# Tuning an antibody against a Brachypodium zinc-binding domain protein

The target was a reverse transcriptase zinc-binding domain-containing protein from Brachypodium distachyon.

Target sequence: MFFHCPFAKACWSYLCGNFTPVANVHLNVESLKRKLKVPFFMEIIILGAWSIWKVRNDFIFNQRTPSLYRCRQLFKEEMNLVFHRAKRKNYSNLASWLASFR

Starting antibody Fv, numbered sequentially along each chain: VH: QVQLQQPGAELVKPGASVKLSCKASGYILLFKDIHWVKQRPGRGLEWIGRIDPFFDEIKYNEKFKSKATLTVDKPSSTAYMQLSSLTSEDSAVYYCARNGEHNGPSIEYWGQGTTVTVSS VL: QAVVTQESALTTSPGETVTLTCRSSTGAVTTNNYANWVQEKPDHLFTGLIGGTNNRLPGVPARFSGSLIGNKAALTITGAQTEDEAIYFCALEYNELWVFGGGTKLTVL

Predicted complex (target, then binder):
Amino acid sequence: MFFHCPFAKACWSYLCGNFTPVANVHLNVESLKRKLKVPFFMEIIILGAWSIWKVRNDFIFNQRTPSLYRCRQLFKEEMNLVFHRAKRKNYSNLASWLASFR
Amino acid sequence: QVQLQQPGAELVKPGASVKLSCKASGYILLFKDIHWVKQRPGRGLEWIGRIDPFFDEIKYNEKFKSKATLTVDKPSSTAYMQLSSLTSEDSAVYYCARNGEHNGPSIEYWGQGTTVTVSS
Amino acid sequence: QAVVTQESALTTSPGETVTLTCRSSTGAVTTNNYANWVQEKPDHLFTGLIGGTNNRLPGVPARFSGSLIGNKAALTITGAQTEDEAIYFCALEYNELWVFGGGTKLTVL
Repeated sequence: MFFHCPFAKACWSYLCGNFTPVANVHLNVESLKRKLKVPFFMEIIILGAWSIWKVRNDFIFNQRTPSLYRCRQLFKEEMNLVFHRAKRKNYSNLASWLASFR
Repeated sequence: QVQLQQPGAELVKPGASVKLSCKASGYILLFKDIHWVKQRPGRGLEWIGRIDPFFDEIKYNEKFKSKATLTVDKPSSTAYMQLSSLTSEDSAVYYCARNGEHNGPSIEYWGQGTTVTVSS
Repeated sequence: QAVVTQESALTTSPGETVTLTCRSSTGAVTTNNYANWVQEKPDHLFTGLIGGTNNRLPGVPARFSGSLIGNKAALTITGAQTEDEAIYFCALEYNELWVFGGGTKLTVL
């Protein structure tokens, strides 16, 4: 569910290009860690999973069709909240990663 | 306060191009989409497209995909729309607008618009 | 190719409740269309009112509410005020593409 359905795979490709999920969850997390290359990689993974989960729940409870666009918007909203709450040291690292994100 | 600053007017000749600016302030540009909207007198509003500076993703209204080019300069927090091969049909007010905070796609905060006049 | 249709004009009085509607040529308006309502006042002053069908945007007075009624999106102004005299546009989203309605001129007499 988290990595292997077509919707989840597409969401992760936007967050971390060239990510190819395997059966082992630990290997998937380690692969994302290596590709993201930031100390806050776990926050990105958690917010990615949270965004996928919310889009699927929004379909179930509010009849909104899942889409990559909506998942990306939810992820950006959550990242914006994290960015505003970050300590000044982590703020610089996050801002640098966002500026390099294309 | 969220602000989208646009120049008030542009006077251009037919066949030329114009690049319209939209300077964002009061928020971090990367986290929000910028939409562009055309208004001709008595003709309502037409959505031109949007740009997502976070994922470098652009969506165009098919009607405008050969007319408009959307870009962002991230260091200056400025979005741009270039209009090419101008004709009198391109004379309009052009708005940039930012999406909202919650519940998916929205068009919430508007600039004051740039009036483009294509003189013959 | 979708066409979004609104009443061209409506007249109301201060204190009255008025409902503006927004119809899609493709069928019923649903939550997948993320209906937006925008107010235009003189000198091209646009203010977002409602996003995502029924979510009142920050700073928007409580008298404005959004809903789905029948097969249409609706903007209801409960207790209209003279400053509500404006043009109201709806916008519907179709798979990342937005279409605006023609606008409703609301007159408050």

All structures and binding effects described here came from computer predictions, not laboratory tests.

## 1. Heavy K32Y/light Y34N

Heavy K32 in CDR-H1 grazed the target's K76, while light Y34 in CDR-L1 lay against target R64 and R70, hydrogen-bonding to the latter. Relative to the starting design, replacing both raised predicted affinity, making this mutant the incumbent.

Heavy Y32 met target E77 and hydrogen-bonded to N80, and light N34 bonded to target R64. Removing a positive charge near K76 may have helped, but neither replacement was tested alone.

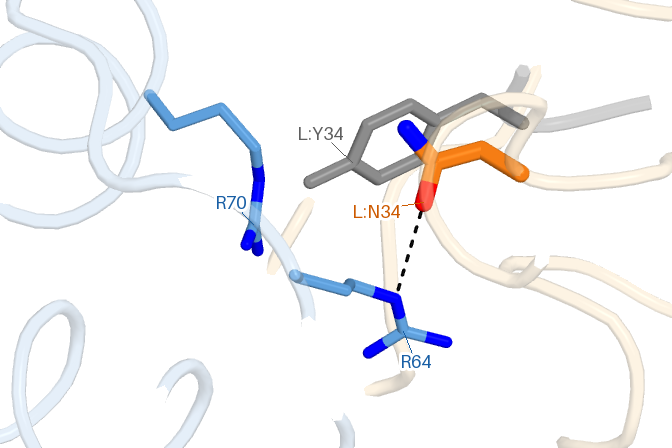
Light Y34N beside target R64 and R70, with the old side chain gray, the new one orange and target residues blue. Only one of the repeated predictions is pictured each time, with dashes for its possible hydrogen bonds; the description keeps to bonds found in a majority of the models.

## 2. Heavy D52T

Heavy D52 in CDR-H2 formed a salt bridge with the target's K76. Engineered into the incumbent, D52T loosened predicted binding drastically and was discarded.

The mutant could not be placed on the target with confidence. Threonine lacks a negative charge, so losing the pairing with lysine was the likely cause.

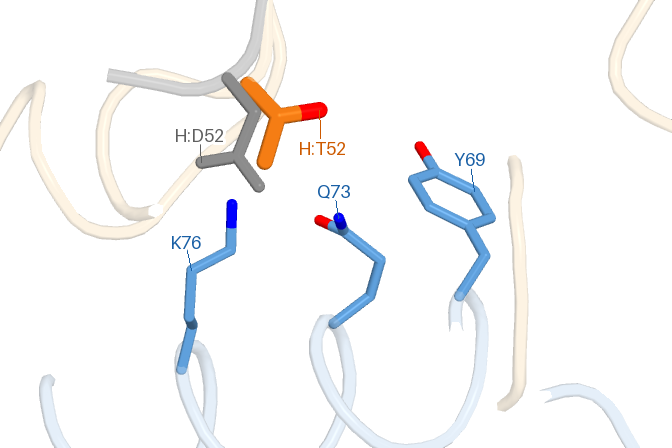
Heavy D52T laid onto the earlier design's pose, near target Y69, Q73 and K76.

## 3. Heavy F55W/N103H/G104S/light N34Y

Heavy F55 rested on target R72 and K76. In CDR-H3, heavy N103 had no stable partner and G104 brushed target R70, while light N34 bonded to target R64. With all four replacements, the modelled complex seemed more tightly bound, and the mutant became the incumbent.

Heavy W55 spread across target Y14, R72, F75, L98 and F101 and bonded to the R72 backbone. Heavy H103 reached target L74 and E77, heavy S104 found no steady partner, and light Y34 regained its original contacts. Tryptophan plausibly suited this largely hydrophobic patch, though its share was not isolated.

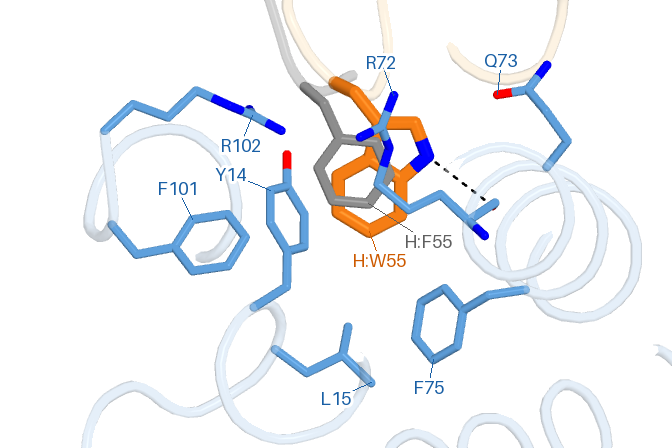
Heavy F55W among target Y14, R72, F75 and F101.

## 4. Heavy P105F

Heavy P105 in CDR-H3 sat against target R70. Modeling suggested that, upon P105F, the binder gained affinity, and the replacement was kept.

The phenylalanine contacted both R64 and R70 on the target, and nearby heavy H102 settled against target R70 and L74. Aromatic rings pack well with arginine, but removing proline may also have let the loop adjust.

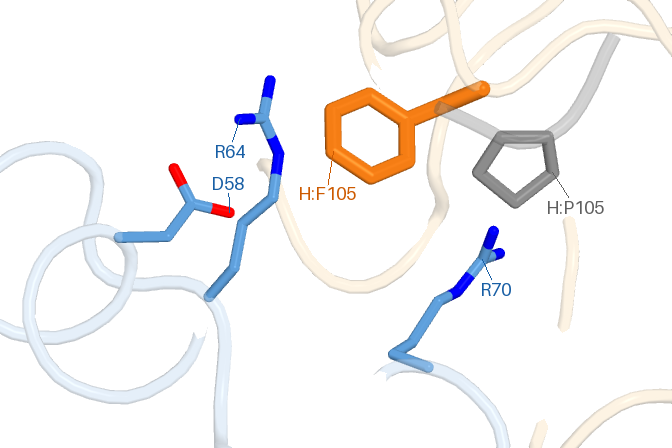
Heavy P105F near target D58, R64 and R70.

## 5. Light N55G

Consider light N55G, at a CDR-L2 position that only skimmed target R64. Predicted affinity was neither raised nor lowered, so the incumbent stayed.

Glycine made no lasting contact, suggesting that the asparagine had contributed little.

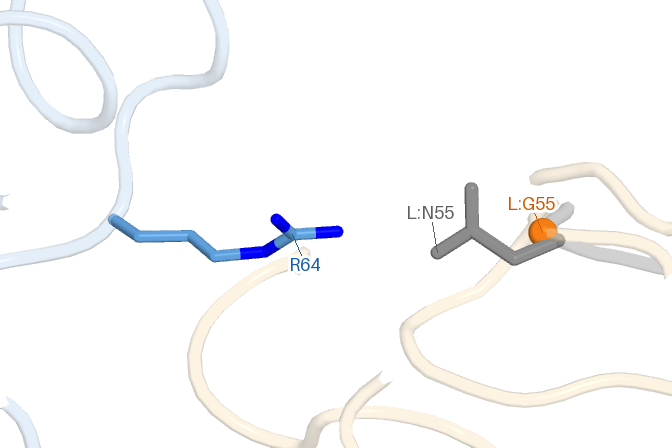
Light N55G near target R64.

## 6. Heavy F105D

Heavy F105 lay against target R64 and R70. Engineered into the incumbent, F105D roughly preserved predicted binding and was not adopted.

Aspartate made only glancing contact with the arginines, so the ring was evidently dispensable. Charge attraction may have offset the lost packing, or the earlier gain may have come mostly from removing proline.

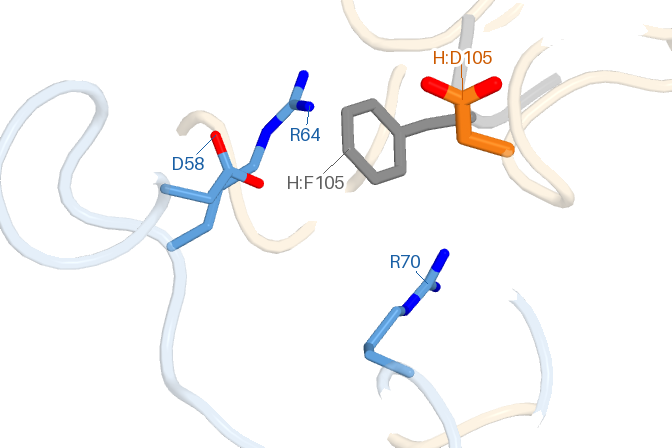
Heavy F105D near target D58, R64 and R70.

## 7. Heavy F31M/E57R

Heavy F31 in CDR-H1 nestled among target K76, M79, N80 and L94, and heavy E57 in CDR-H2 formed a salt bridge with target R72. With F31M/E57R, the modelled complex seemed more loosely bound, and the pair was dropped.

Methionine kept only the N80 contact, and the new arginine put a positive charge beside R72. Either lost packing or repulsion could explain the decline.

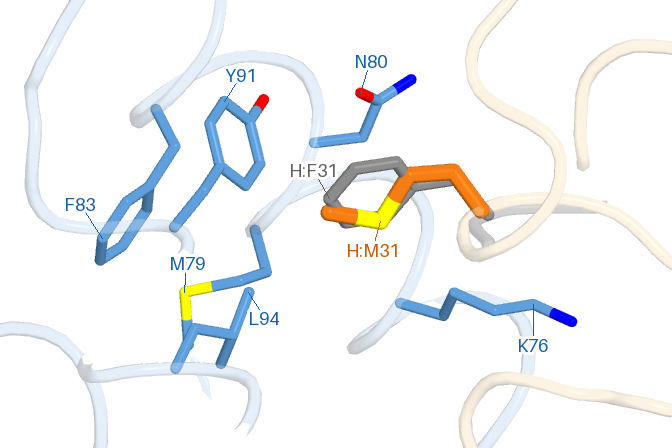
Heavy F31M near target K76, M79, N80 and L94.

## 8. Light E93D

Light E93 in CDR-L3 formed a salt bridge with target R70. Modeling suggested that, upon E93D, the binder retained its affinity, and the incumbent stood.

The shorter acid still made the bridge, so its exact length apparently mattered little.

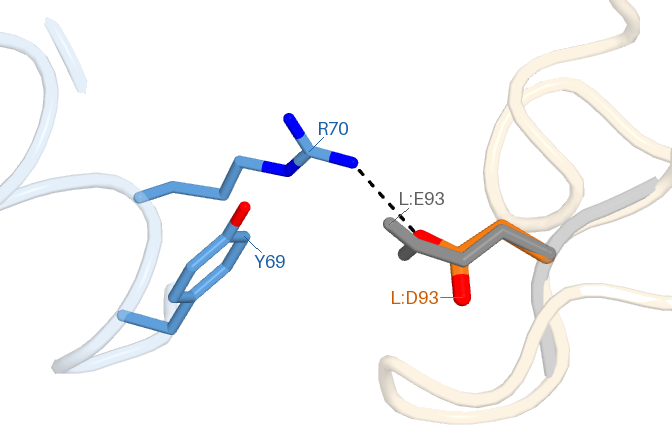
Light E93D beside target Y69 and R70.

## 9. Heavy F54I

Consider heavy F54I, where the CDR-H2 phenylalanine touched target F75, K76, M79 and L98. Relative to the incumbent, predicted affinity fell, and the mutant was rejected.

Isoleucine reached only K76 and L98, and neighboring heavy W55 lost two of its interactions. A smaller, branched side chain probably could not fill this hydrophobic site as the ring had.

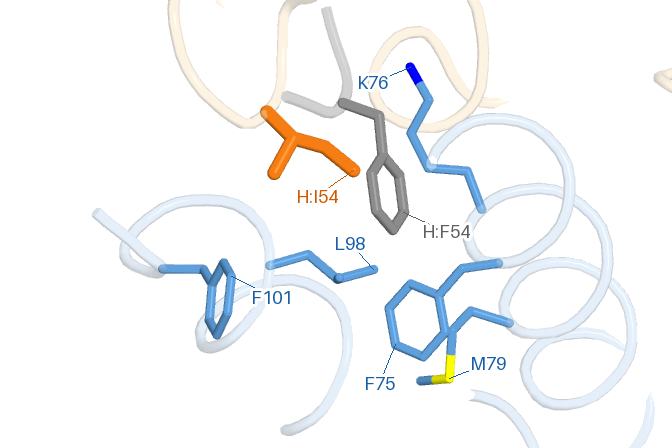
Heavy F54I among target F75, K76, M79 and L98.

## 10. Light N32Y

Light N32 in CDR-L1 hydrogen-bonded to both the backbone and side chain of target T65. Engineered into the incumbent, N32Y loosened predicted binding sharply and was abandoned.

Tyrosine bonded to the backbone of target Q63 and R64 instead, while light T31 lost its bonds to the target's N62 and Q63 backbone. The bulky ring likely disrupted a close polar fit along this target loop.

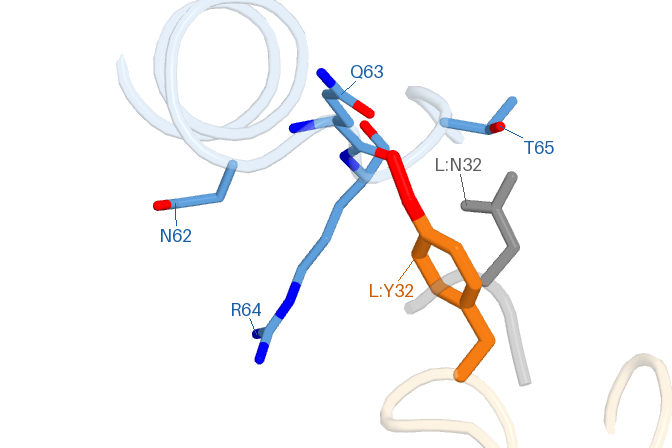
Light N32Y along target N62, Q63, R64 and T65.

## 11. Heavy R50K/light G52S

Heavy R50 leaned on target Y69, and the backbone of light G52 in CDR-L2 bonded to target R64. With both replacements, the modelled complex seemed more loosely bound, so neither was kept.

Heavy K50 traded packing for a hydrogen bond to Y69, and light S52 added a bond to R64, which heavy F105 no longer touched. Lost packing may have outweighed the new bonds, but the replacements were not separated.

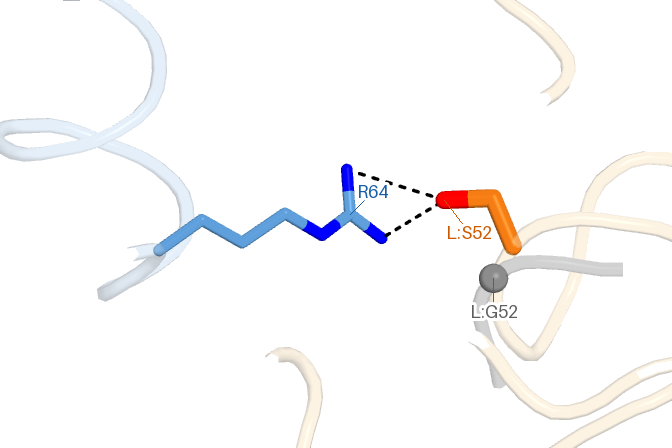
Light G52S beside target R64.

## 12. Heavy Y32F

In the incumbent, heavy Y32 only brushed target K76 and N80. Modeling suggested that, upon Y32F, the binder retained its affinity, and tyrosine stayed.

Phenylalanine was equally peripheral, implying that the hydroxyl added little by this stage.

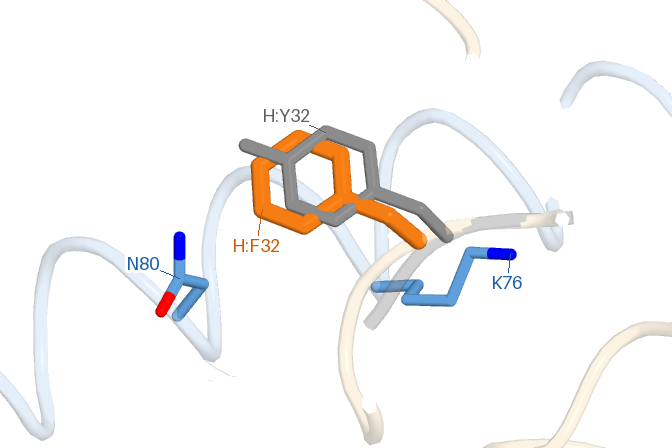
Heavy Y32F near target K76 and N80.

## 13. Heavy W55F/F105Y

Consider heavy W55F/F105Y. The tryptophan covered target Y14, L15, R72, F75, L98 and F101, and the phenylalanine lay against target R64 and R70. Predicted affinity dropped, leaving the incumbent in place.

Heavy F55 picked up target K76 but lost L98 and the bond to the R72 backbone. Heavy Y105 kept both arginine contacts and bonded to target D58. Losing tryptophan seemed the likelier cause, although this pair could not establish it.

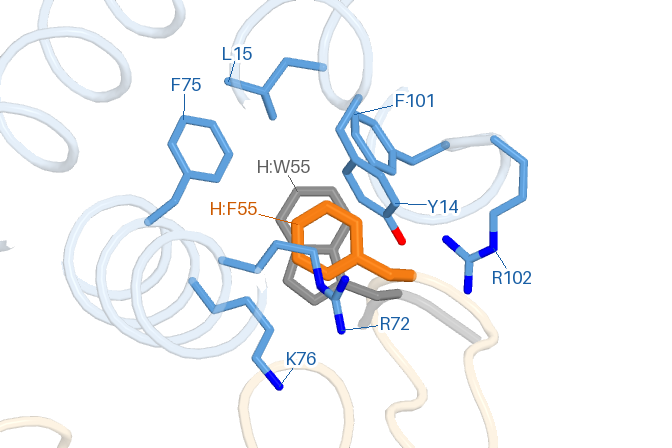
Heavy W55F among target Y14, L15, R72, F75 and F101.

## 14. Heavy D33K/light G52D

Heavy D33 in CDR-H1 bonded to target Q73 and formed a salt bridge with K76, while light G52 held target R64 through its backbone. Engineered into the incumbent, the pair loosened predicted binding and was set aside.

Heavy K33 exchanged both partners for a bond to target Y69, and light D52 formed a salt bridge with R64. Reversing a charge near K76 plausibly cost more than the new bridge returned, though either replacement could have hurt.

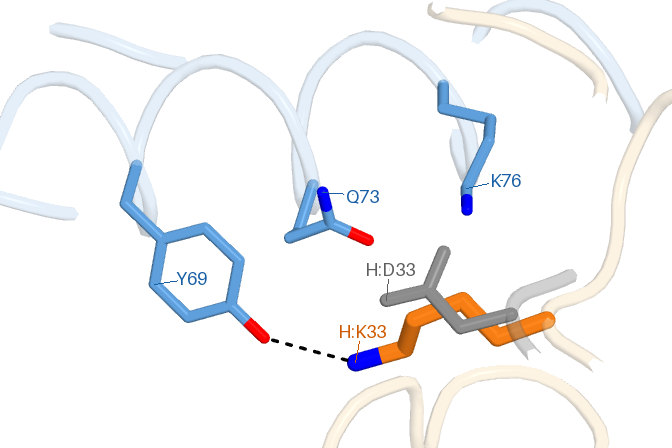
Heavy D33K near target Y69, Q73 and K76.

## 15. Heavy H102W

Heavy H102 in CDR-H3 touched target R70, L74 and E77, bonding to E77 through its backbone. With H102W, the modelled complex seemed more tightly bound, and this mutant became the incumbent.

Tryptophan kept that bond, packed against target V55, D58, Q73 and L74, and bonded to the R70 backbone. Its larger ring probably filled space between helices that histidine had left open.

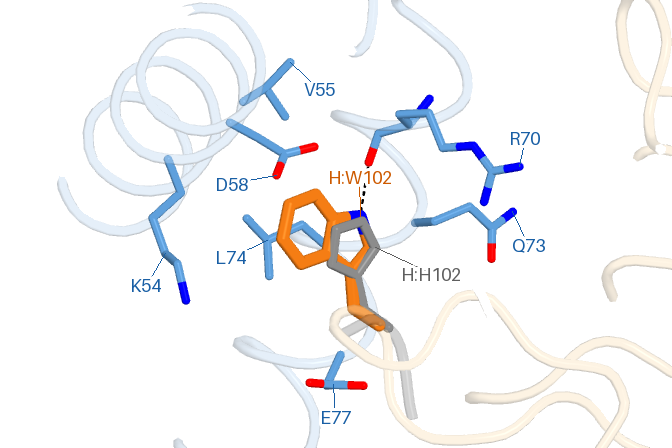
Heavy H102W among target V55, D58, R70, Q73, L74 and E77.

## 16. Light Y34S

Light Y34 rested on target R64 and R70 and hydrogen-bonded to R70. Modeling suggested that, upon Y34S, the binder retained its affinity, and the incumbent was unchanged.

Serine hardly reached R70, and light E93 lost its bridge to that residue, but light N32 gained bonds to it. This rearrangement may have compensated.

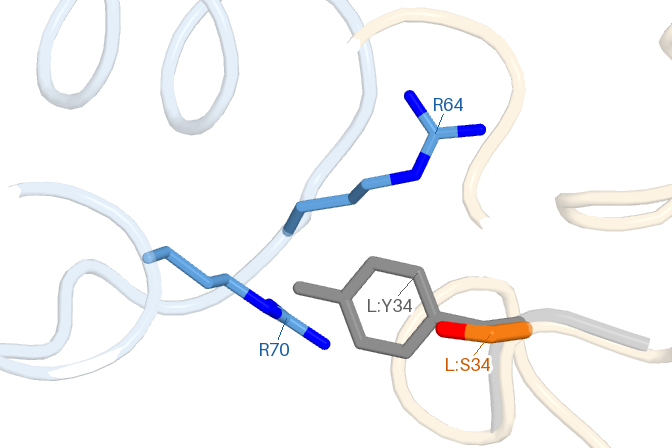
Light Y34S near target R64 and R70.

## 17. Light G52A

Consider light G52A, at the glycine whose backbone bonded to target R64. Predicted affinity stayed about level with the incumbent's, and glycine was retained.

Alanine preserved the backbone bond, suggesting there was room for a methyl group.

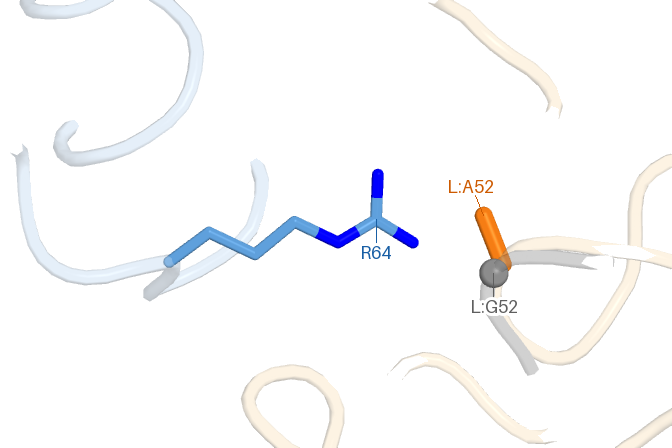
Light G52A beside target R64.

## What this target wants from a binder

The best design was mutant 15, carrying heavy K32Y/F55W/H102W/N103H/G104S/P105F and the original light chain. It was predicted to bind far better than the start, with a confidently modelled interface.

Final sequence: VH: QVQLQQPGAELVKPGASVKLSCKASGYILLFYDIHWVKQRPGRGLEWIGRIDPFWDEIKYNEKFKSKATLTVDKPSSTAYMQLSSLTSEDSAVYYCARNGEWHSFSIEYWGQGTTVTVSS VL: QAVVTQESALTTSPGETVTLTCRSSTGAVTTNNYANWVQEKPDHLFTGLIGGTNNRLPGVPARFSGSLIGNKAALTITGAQTEDEAIYFCALEYNELWVFGGGTKLTVL

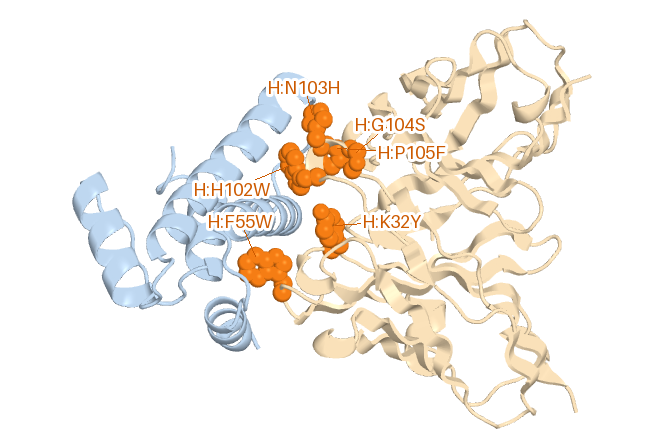
The final complex, with the target pale blue, the binder pale orange and side chains that differ from the start as orange spheres.

The predictions favored large aromatic side chains against the target's helices. Heavy F54 and W55, joined by F31, covered the hydrophobic surface around target F75, M79 and L98, while heavy W102 fitted beside target V55 and L74. Single replacements directly supported F54 and W102; the evidence for F31 and W55 came from combined mutants.

They also favored acids facing the target's basic residues, most clearly heavy D52 at target K76. Heavy D33 shared that lysine, and heavy E57 paired with target R72. Along the target's N62 to T65 stretch, the preference was for small polar groups, especially light N32, supported by light T31.

Heavy 105 accepted phenylalanine or aspartate, and the single replacements at light 34, 52, 55 and 93 made little predicted difference. The changes to avoid, according to the predictions, were removing the acid at heavy 52, adding bulk at light 32 and shrinking heavy 54. Smaller side chains at heavy 31 or 55 and positive charges at heavy 33 or 57 were probably unfavorable too.